Antibody Fv variants against ribonuclease VapC

Target, ribonuclease VapC: MSVLVDTSVWVDHFRRPLPALIQLLRSDNVLTHPLVMLELACGTPPEPRARTLGDLALLRQTRLAMPGEVADWIERERLYGRGCGAVDCSLLASVLLTASTRLWTRDRRLAELAEQFGVHYVPPDLP

Starting Fv, with its heavy chain (HC) and light chain (LC) each numbered sequentially: VH: QVQLQESGAGLVKPSETLSLTCGVAGGSIYGTWWSWIRQPPGKGLEWIGEIYHSGSTKYNPSLKSRVTISVDTSKSQFSLKLSSVTAADTAVYYCARSEITLYGILGFLYWGQGTLVTVSS VL: DIQMTQSPSILSASVGDRVTITCRASQSILSLLAWYQQKPGKAPTLVIYDATTLQSGVPSRFSGTESGTEFTLTISSLQPDDFATYYCQQNYDPPLTFGQGTKLEIK

A model of the two together, with the target as the first chain:
């Protein structure tokens, strides 16, 4: 089972390491997405930036739901008007295309949608 | 190369406030935690607290009621204030930078040289 | 709060000896443990991070091990430059805590 970790979780992790994320990283179960990478690049990842972004880029990627596929999916599932943006829908659609994969997010709205589709990742409590 | 340097008064009277500043050169103030650590003469190391560039702080519970750490990103500086000092607060005070990776915090690679602050009347 | 219990407090040894310093965490810290060397009048320097990984520039005679909540620092053949005080430190959860230190002295 693999986990797509969204931007909000990476930001929390860089401020205070998340034990569940460390364990996923050590077992090679963390996936990236180009939109997550883009959002992190717009912020202040740990110095040196090139190392941090380069290390993130070495992680395996989900399958990528293209914009047209995401748009068709939004219409089919009637996801419009629910307060989730294009990035959120692209991440969730990409997770749904990727076998045995779940989405870890701190965004309440996106977490609710991921739960609706049975792909929400809830990290375990660690000691 | 990242360089940290403590500055401030080396002598503080009991009951007054100890105040130190750490200047950060050769690197960014952003994207990591900045710590104050102290060492009484002949004794061990004690973590005082840390600050993120956003202003978010964590303090050692043993000192929490007396400690304030602040950051000035425009000057690439962060500071320590410790109120109501006693002789027990006499120590060498260090500033240090946390080294953060995807796998967590590695520890403190970069330290200031340390400054002795003596609490005496 | 996570307590780091370090032993021994003082270790007397000769050049060429193999020495081991032990640190125990009061709970799991997921390998987020660092070892520092400190010489008199100087700031600590990082020797080992992630329990077992040598910091760049640290001689290969230094090594770290981890077993559960027990951590060791070993110097396989003690050199004159190695006489110093050593501290372990957990990076898992604030307050970040150090062991009490081990003074490694020449016999």
């Amino acid at each position: 089972m693999s986990v797509l970790v969204d931007t909000s979780v990476w930001v929390d992790h860089f401020r205070r390491p998340l034990p569940a994320l460390i364990q996923l990283l050590r077992s090679d179960n963390v996936l990236t997405h180009p939109l997550v990478m883009l959002e992190l690049a717009c912020g202040t990842p740990p110095e040196p930036r090139a190392r941090t972004l380069g290390d993130l880029a070495l992680l395996r990627q989900t399958r990528l739901a293209m914009p047209g596929e995401v748009a068709d999916w939004i219409e089919r599932e009637r996801l419009y008007g629910r307060g989730c943006g294009a990035v959120d829908c692209s991440l969730l659609a990409s997770v749904l295309l990727t076998a045995s994969t779940r989405l870890w997010t701190r965004d309440r709205r996106l977490a609710e949608l991921a739960e609706q589709f049975g792909v929400h990742y809830v990290p375990p409590d660690l000691p | 190369q990242v360089q940290l340097q403590e500055s401030g008064a080396g002598l503080v009277k009991p009951s007054e406030t100890l105040s130190l500043t750490c200047g950060v050169a050769g690197g960014s103030i952003y994207g990591t935690w900045w710590s104050w650590i102290r060492q009484p003469p002949g004794k061990g190391l004690e973590w005082i607290g840390e600050i993120y560039h956003s202003g978010s702080t964590k303090y050692n519970p043993s000192l929490k009621s007396r400690v304030t750490i602040s950051v000035d990103t425009s000057k690439s500086q962060f500071s320590l204030k410790l109120s109501s000092v006693t002789a027990a607060d006499t120590a060498v005070y260090y500033c240090a930078r946390s080294e953060i990776t995807l796998y967590g915090i590695l520890g403190f690679l970069y330290w200031g040289q340390g400054t002795l602050v003596t609490v005496s009347s | 709060d996570i307590q780091m219990t370090q032993s021994p407090s003082i270790l007397s040894a000769s050049v060429g000896d193999r020495v081991t310093i032990t640190c125990r965490a009061s709970q799991s810290i997921l390998s987020l443990l660092a070892w520092y060397q400190q010489k008199p009048g100087k700031a600590p320097t990082l020797v080992i991070y992630d329990a077992t990984t040598l910091q760049s520039g640290v001689p290969s005679r230094f090594s770290g091990t981890e077993s559960g909540t027990e951590f060791t620092l070993t110097i396989s053949s003690l050199q004159p430059d190695d006489f110093a005080t050593y501290y372990c430190q957990q990076n898992y959860d604030p307050p970040l805590t150090f062991g009490q230190g081990t003074k490694l002295e020449i016999k």

All structures and binding outcomes here are computed, and none has been measured.

Mutant 1. The HC I100->L variant shows far poorer predicted binding than the starting design. In CDR-H3, HC I100 rests against target F14 and P46, and its backbone hydrogen-bonds to target R51. With leucine there is no reliable model of the complex. The two side chains are equal in size, so the β-branched shape of isoleucine may be what matters. The start remains the running best.

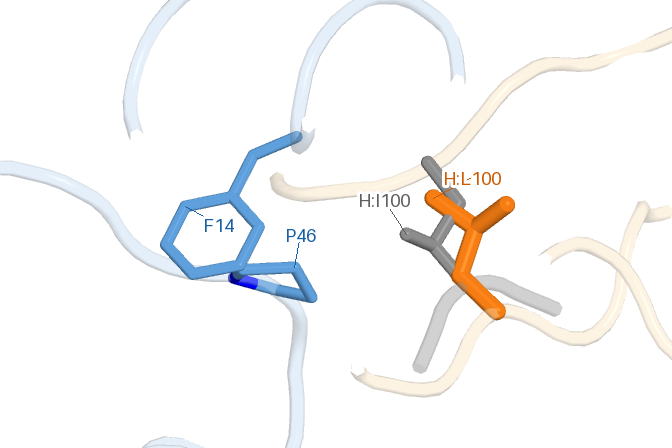
HC I100->L beside target F14 and P46, with the old side chain in gray, the new one in orange and target residues in blue. Only one of the repeated predictions is pictured each time, with dashes for its possible hydrogen bonds; the text counts only contacts that most of the models share.

Mutant 2. The thing to know about HC Y30->S/I100->K is that it is predicted to weaken the interaction greatly. Serine removes the CDR-H1 ring that lies against target T44, while lysine brings a charge to the nonpolar patch at target F14 and P46. Either could be costly, but the mutant cannot be placed with confidence and their effects cannot be separated. Neither is kept.

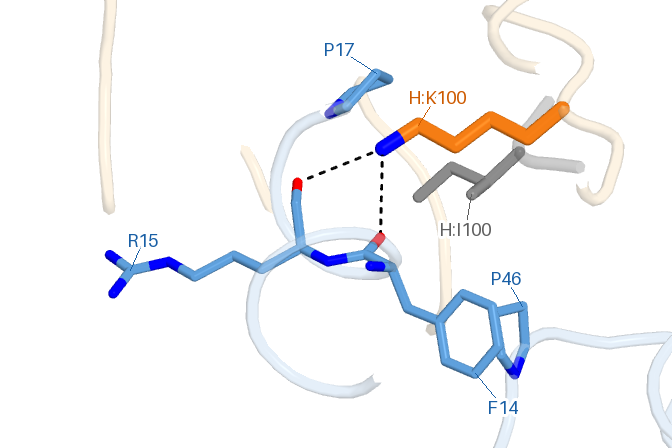
HC I100->K with target F14, R15, P17 and P46.

Mutant 3. Bearing LC L30->V, the binder is expected to bind with about unchanged strength. The shorter CDR-L1 side chain gives up its contact with target P19, and LC Y92 loses a hydrogen bond to the backbone of target P127. The backbone hydrogen bond from LC position 30 to target R26 survives. The lost contacts seem to contribute little, and the running best keeps leucine.

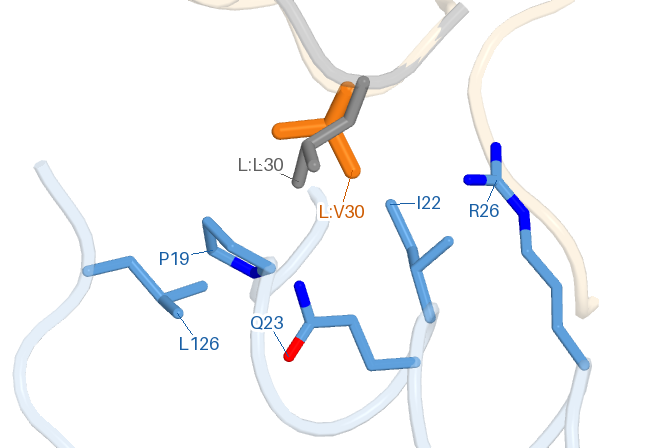
LC L30->V with target P19, I22, Q23, R26 and L126.

Mutant 4. HC S56->A is, relative to the running best, roughly neutral for predicted binding. The serine in CDR-H2 hydrogen-bonds to target R15, whereas alanine only grazes it. A neutral hydrogen bond often gains little over the bonds both partners can make to water, which may be why the loss is tolerated. The mutation is not carried forward.

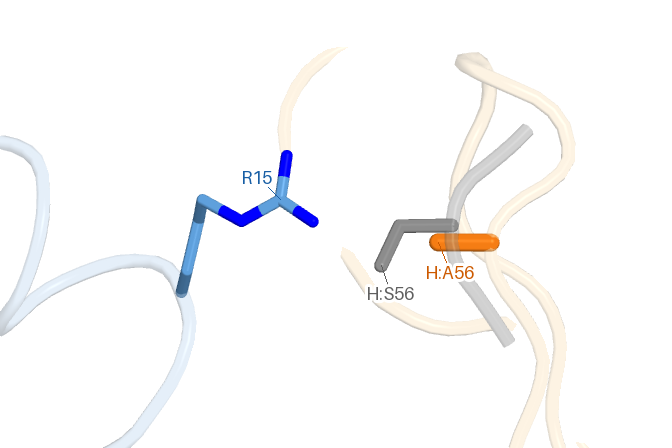
HC S56->A next to target R15.

Mutant 5. The HC S54->Y/I100->Y variant shows much poorer computed binding and is dropped. HC S54 only brushes target R15, while HC I100 fits against target F14 and P46. No dependable pose shows where the tyrosines go. A bulky ring at HC position 100 is a plausible cause, given that even leucine fares badly there, but HC S54->Y may contribute too.

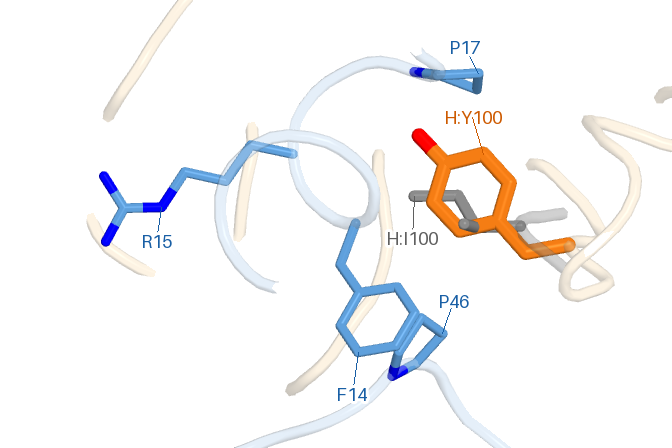
HC I100->Y with target F14, R15, P17 and P46.

Mutant 6. HC L102->F/G104->E is predicted to weaken the interaction severely. HC L102 nestles among target W10, F14, T52, D55 and L56, all in helices, with a backbone hydrogen bond to target H13. HC G104 passes close to target H13 and P17. Both replacements add bulk and could crowd CDR-H3, though the modelled complex is too uncertain to show this. The running best is unchanged.

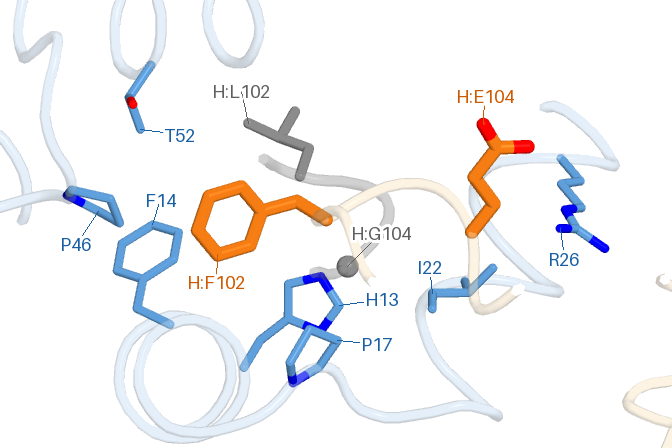
HC L102->F/G104->E among target H13, F14, P17, I22, R26, P46 and T52.

Mutant 7. With HC W33->Y/Y103->G, the binder is expected to bind far less strongly. HC W33 lies along target R15 and hydrogen-bonds to its backbone, and HC Y103 leans on target L25. The mutant has no trustworthy pose. Tyrosine may not reproduce the tryptophan's bonding geometry, and glycine removes a ring and could loosen CDR-H3. Neither mutation can be singled out, and both are discarded.

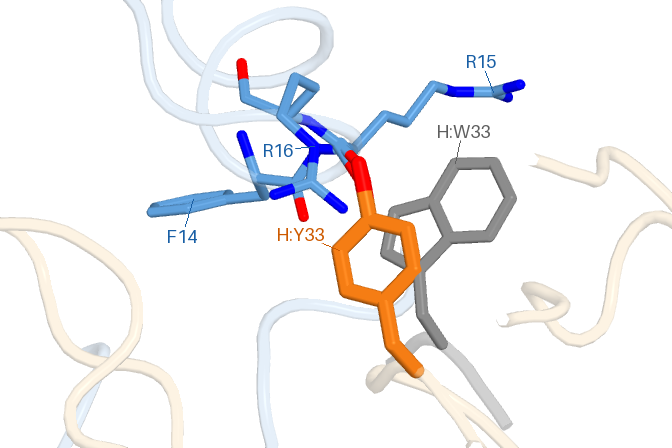
HC W33->Y with target F14, R15 and R16.

Mutant 8. HC S54->D is predicted to be highly beneficial for binding relative to the running best. Where serine hardly reaches target R15, aspartate forms a salt bridge with it. That arginine is already held by HC W33, Y52 and S56, none of which offsets its positive charge, so the carboxylate probably supplies what the site lacks. This mutant becomes the running best.

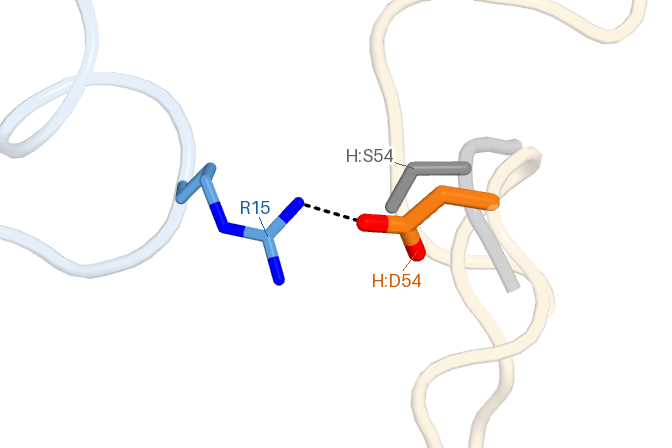
HC S54->D next to target R15.

Mutant 9. The HC L102->F variant shows far poorer predicted binding than the new running best. Phenylalanine keeps most of leucine's contacts, including the backbone hydrogen bond to target H13, and exchanges target T52 for L25 and L59. Elsewhere, however, HC Y30 leaves target T44, and HC I100 loses both target P46 and its backbone hydrogen bond to target R51. The larger ring appears to fit only by displacing neighbouring parts of the interface. Leucine stays.

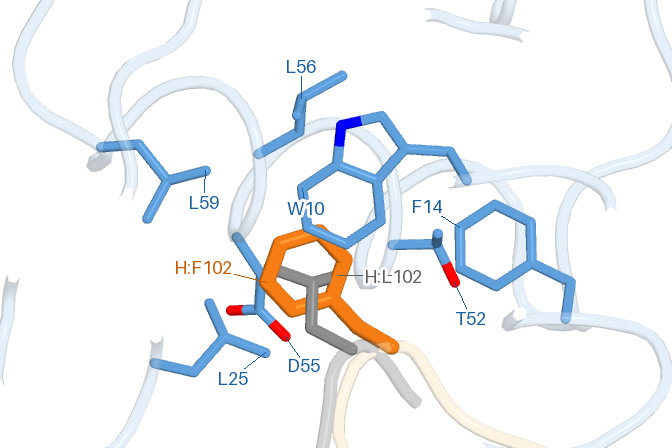
HC L102->F among target W10, F14, L25, T52, D55, L56 and L59.

Mutant 10. The thing to know about HC L102->V/Y103->R is that it leaves the computed strength of the interaction about the same. Valine holds most of leucine's contacts, trading target T52 for L25. Arginine only skims target H13, I22, L25 and R26, where tyrosine sits firmly on L25. HC S28 and Y30 also lose contact with target E47 and T44, respectively. A smaller aliphatic residue seems acceptable at HC position 102, at least in this pairing, but the running best stands.

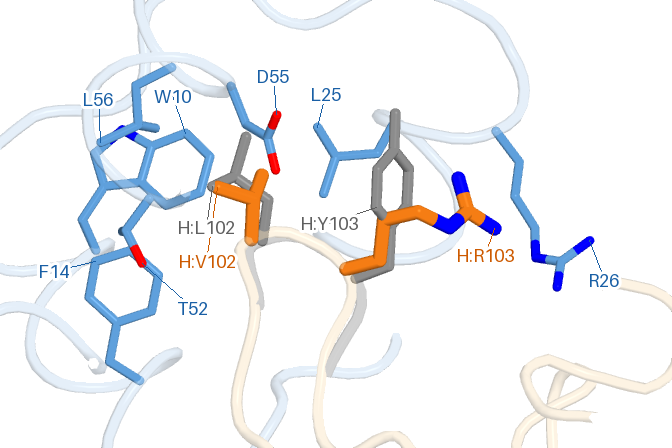
HC L102->V/Y103->R with target W10, F14, L25, R26, T52, D55 and L56.

Mutant 11. Bearing HC D54->E, the binder is modelled as binding about as strongly as before. Glutamate preserves the salt bridge to target R15 despite its extra methylene. This suggests that negative charge matters more here than exact reach, perhaps because the long arginine side chain can adjust. Aspartate is retained.

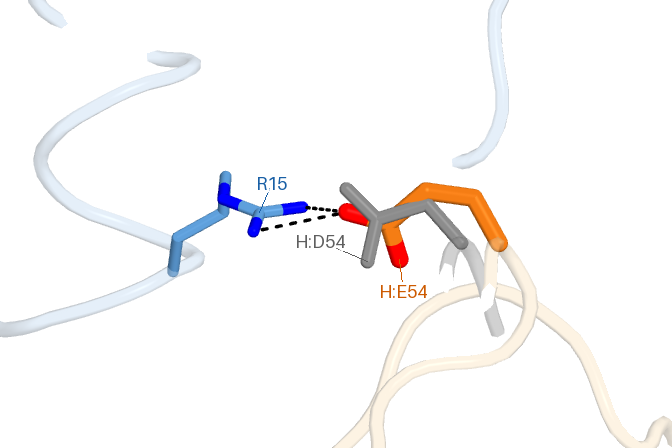
HC D54->E next to target R15.

Mutant 12. HC T32->N/LC S31->Q is, relative to the running best, beneficial for predicted binding. HC T32 has no consistent contact with the target, whereas asparagine hydrogen-bonds to the backbone of target E47, in a loop. LC S31 only just meets target R26, and the longer glutamine settles against it. Either new contact could account for the gain, and both mutations enter the running best.

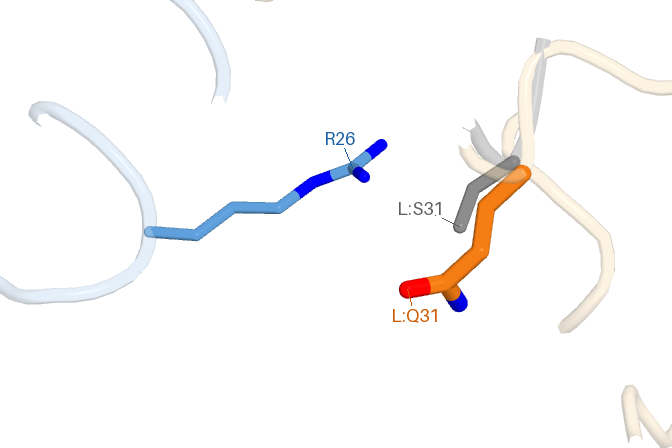
LC S31->Q next to target R26.

Mutant 13. The HC H53->S/LC L32->V variant shows poorer computed binding and is not kept. Serine loses histidine's glancing contact with target T44. Valine still brushes target I22 but, unlike leucine, does not reach target R26, which now forms a salt bridge with LC D50. With such light contacts lost and a salt bridge gained, the contacts do not readily explain the decline.

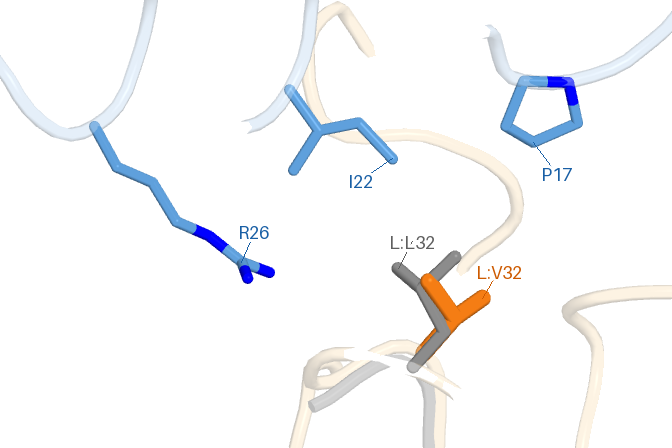
LC L32->V with target P17, I22 and R26.

Mutant 14. HC G31->I/G104->D is expected to weaken the interaction sharply. HC G31 skirts target T44, P45 and P46, and HC G104 skirts target H13 and P17. No credible pose emerges for the mutant. Glycine allows close approach and unusual backbone angles, either of which may be needed here. As in mutant 6, an acidic residue at HC position 104 accompanies a large loss, but neither mutant tests it alone. Both glycines stay.

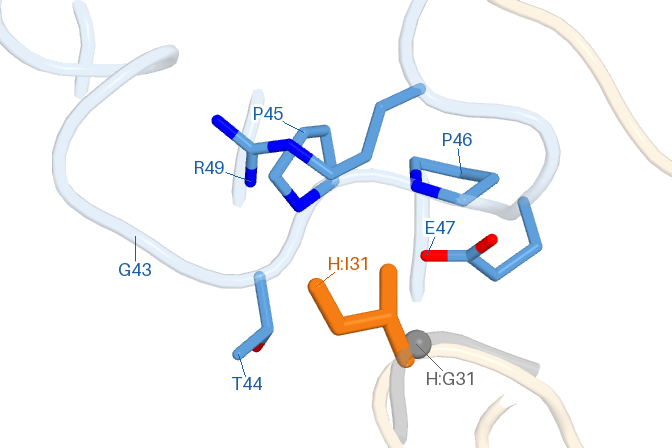
HC G31->I, laid onto the earlier design's pose, with target G43, T44, P45, P46, E47 and R49.

Mutant 15. With HC D54->E/L102->D, the binder is predicted to bind far less strongly. In the running best, HC D54 pairs with target R15, and HC L102 sits among target W10, F14, D55, L56 and L59. The mutant's own contacts cannot be modelled reliably. Since HC D54->E alone is about neutral in mutant 11, HC L102->D is the likely cause: it would bury a carboxylate in a mostly hydrophobic pocket, near the like charge of target D55. The pair is dropped.

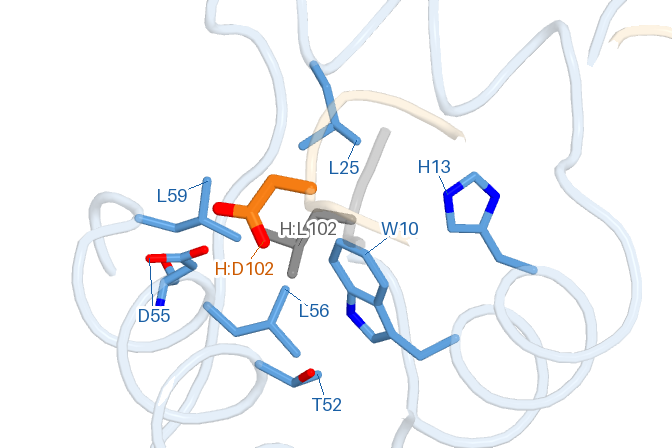
HC L102->D among target W10, H13, L25, T52, D55, L56 and L59.

Mutant 16. HC T101->G/L106->E is computed to be beneficial for binding relative to the running best. HC L106 makes no lasting target contact, but glutamate forms a salt bridge with target R51. Glycine keeps threonine's faint contacts with target F14 and R51 and drops that with H13. HC I100 loses its backbone hydrogen bond to target R51, while LC L30 and L32 close up against target I22 and P17, respectively. The salt bridge is an appealing explanation, though glycine may also help CDR-H3 resettle. Both mutations are carried forward.

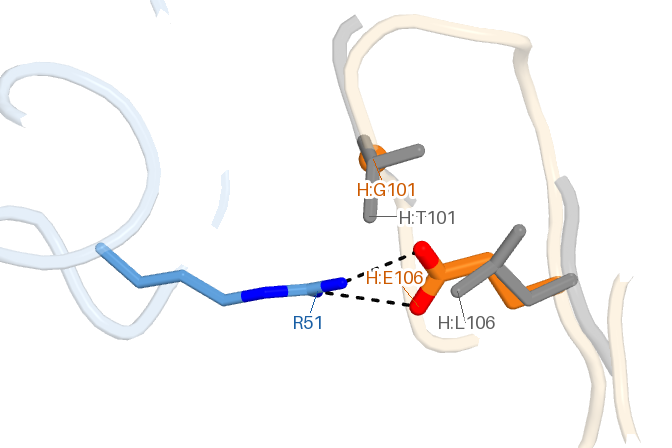
HC T101->G/L106->E with target R51.

The best design overall is mutant 16, which carries HC T32->N/S54->D/T101->G/L106->E and LC S31->Q. Its predicted binding is far better than that of the start, and its interface is modelled with confidence.

Final sequence: VH: QVQLQESGAGLVKPSETLSLTCGVAGGSIYGNWWSWIRQPPGKGLEWIGEIYHDGSTKYNPSLKSRVTISVDTSKSQFSLKLSSVTAADTAVYYCARSEIGLYGIEGFLYWGQGTLVTVSS VL: DIQMTQSPSILSASVGDRVTITCRASQSILQLLAWYQQKPGKAPTLVIYDATTLQSGVPSRFSGTESGTEFTLTISSLQPDDFATYYCQQNYDPPLTFGQGTKLEIK

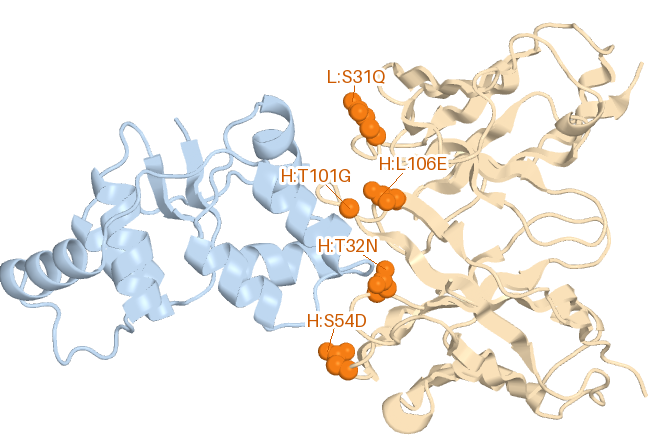
The whole final complex, with the target in pale blue, the binder in pale orange and the side chains that differ from the start as orange spheres.

Against VapC, the predictions favor a closely fitted aliphatic core in CDR-H3. HC position 100 does best as isoleucine against target F14 and P46, where even leucine is a poor substitute. HC position 102 suits leucine in the pocket lined by target W10, F14 and L56, and valine is tolerated alongside HC Y103->R.

Around that core, they favor acidic or polar partners for the target's arginines. The clearest case is aspartate or glutamate at HC position 54, facing target R15. HC E50 pairs with target R16, though it is never varied. HC E106 at target R51, LC Q31 at target R26 and HC N32 at the backbone of target E47 each belong to a favorable double mutant, so their individual worth is unresolved. HC S56 and LC L30 tolerate modest trimming.

The mutations to avoid are phenylalanine, and probably aspartate, at HC position 102, and the tested replacements of HC I100. On evidence from double mutants only, the predictions also favor keeping HC G31 and G104 as glycines, retaining HC W33, avoiding glycine at HC position 103, and not shortening HC H53 and LC L32 together.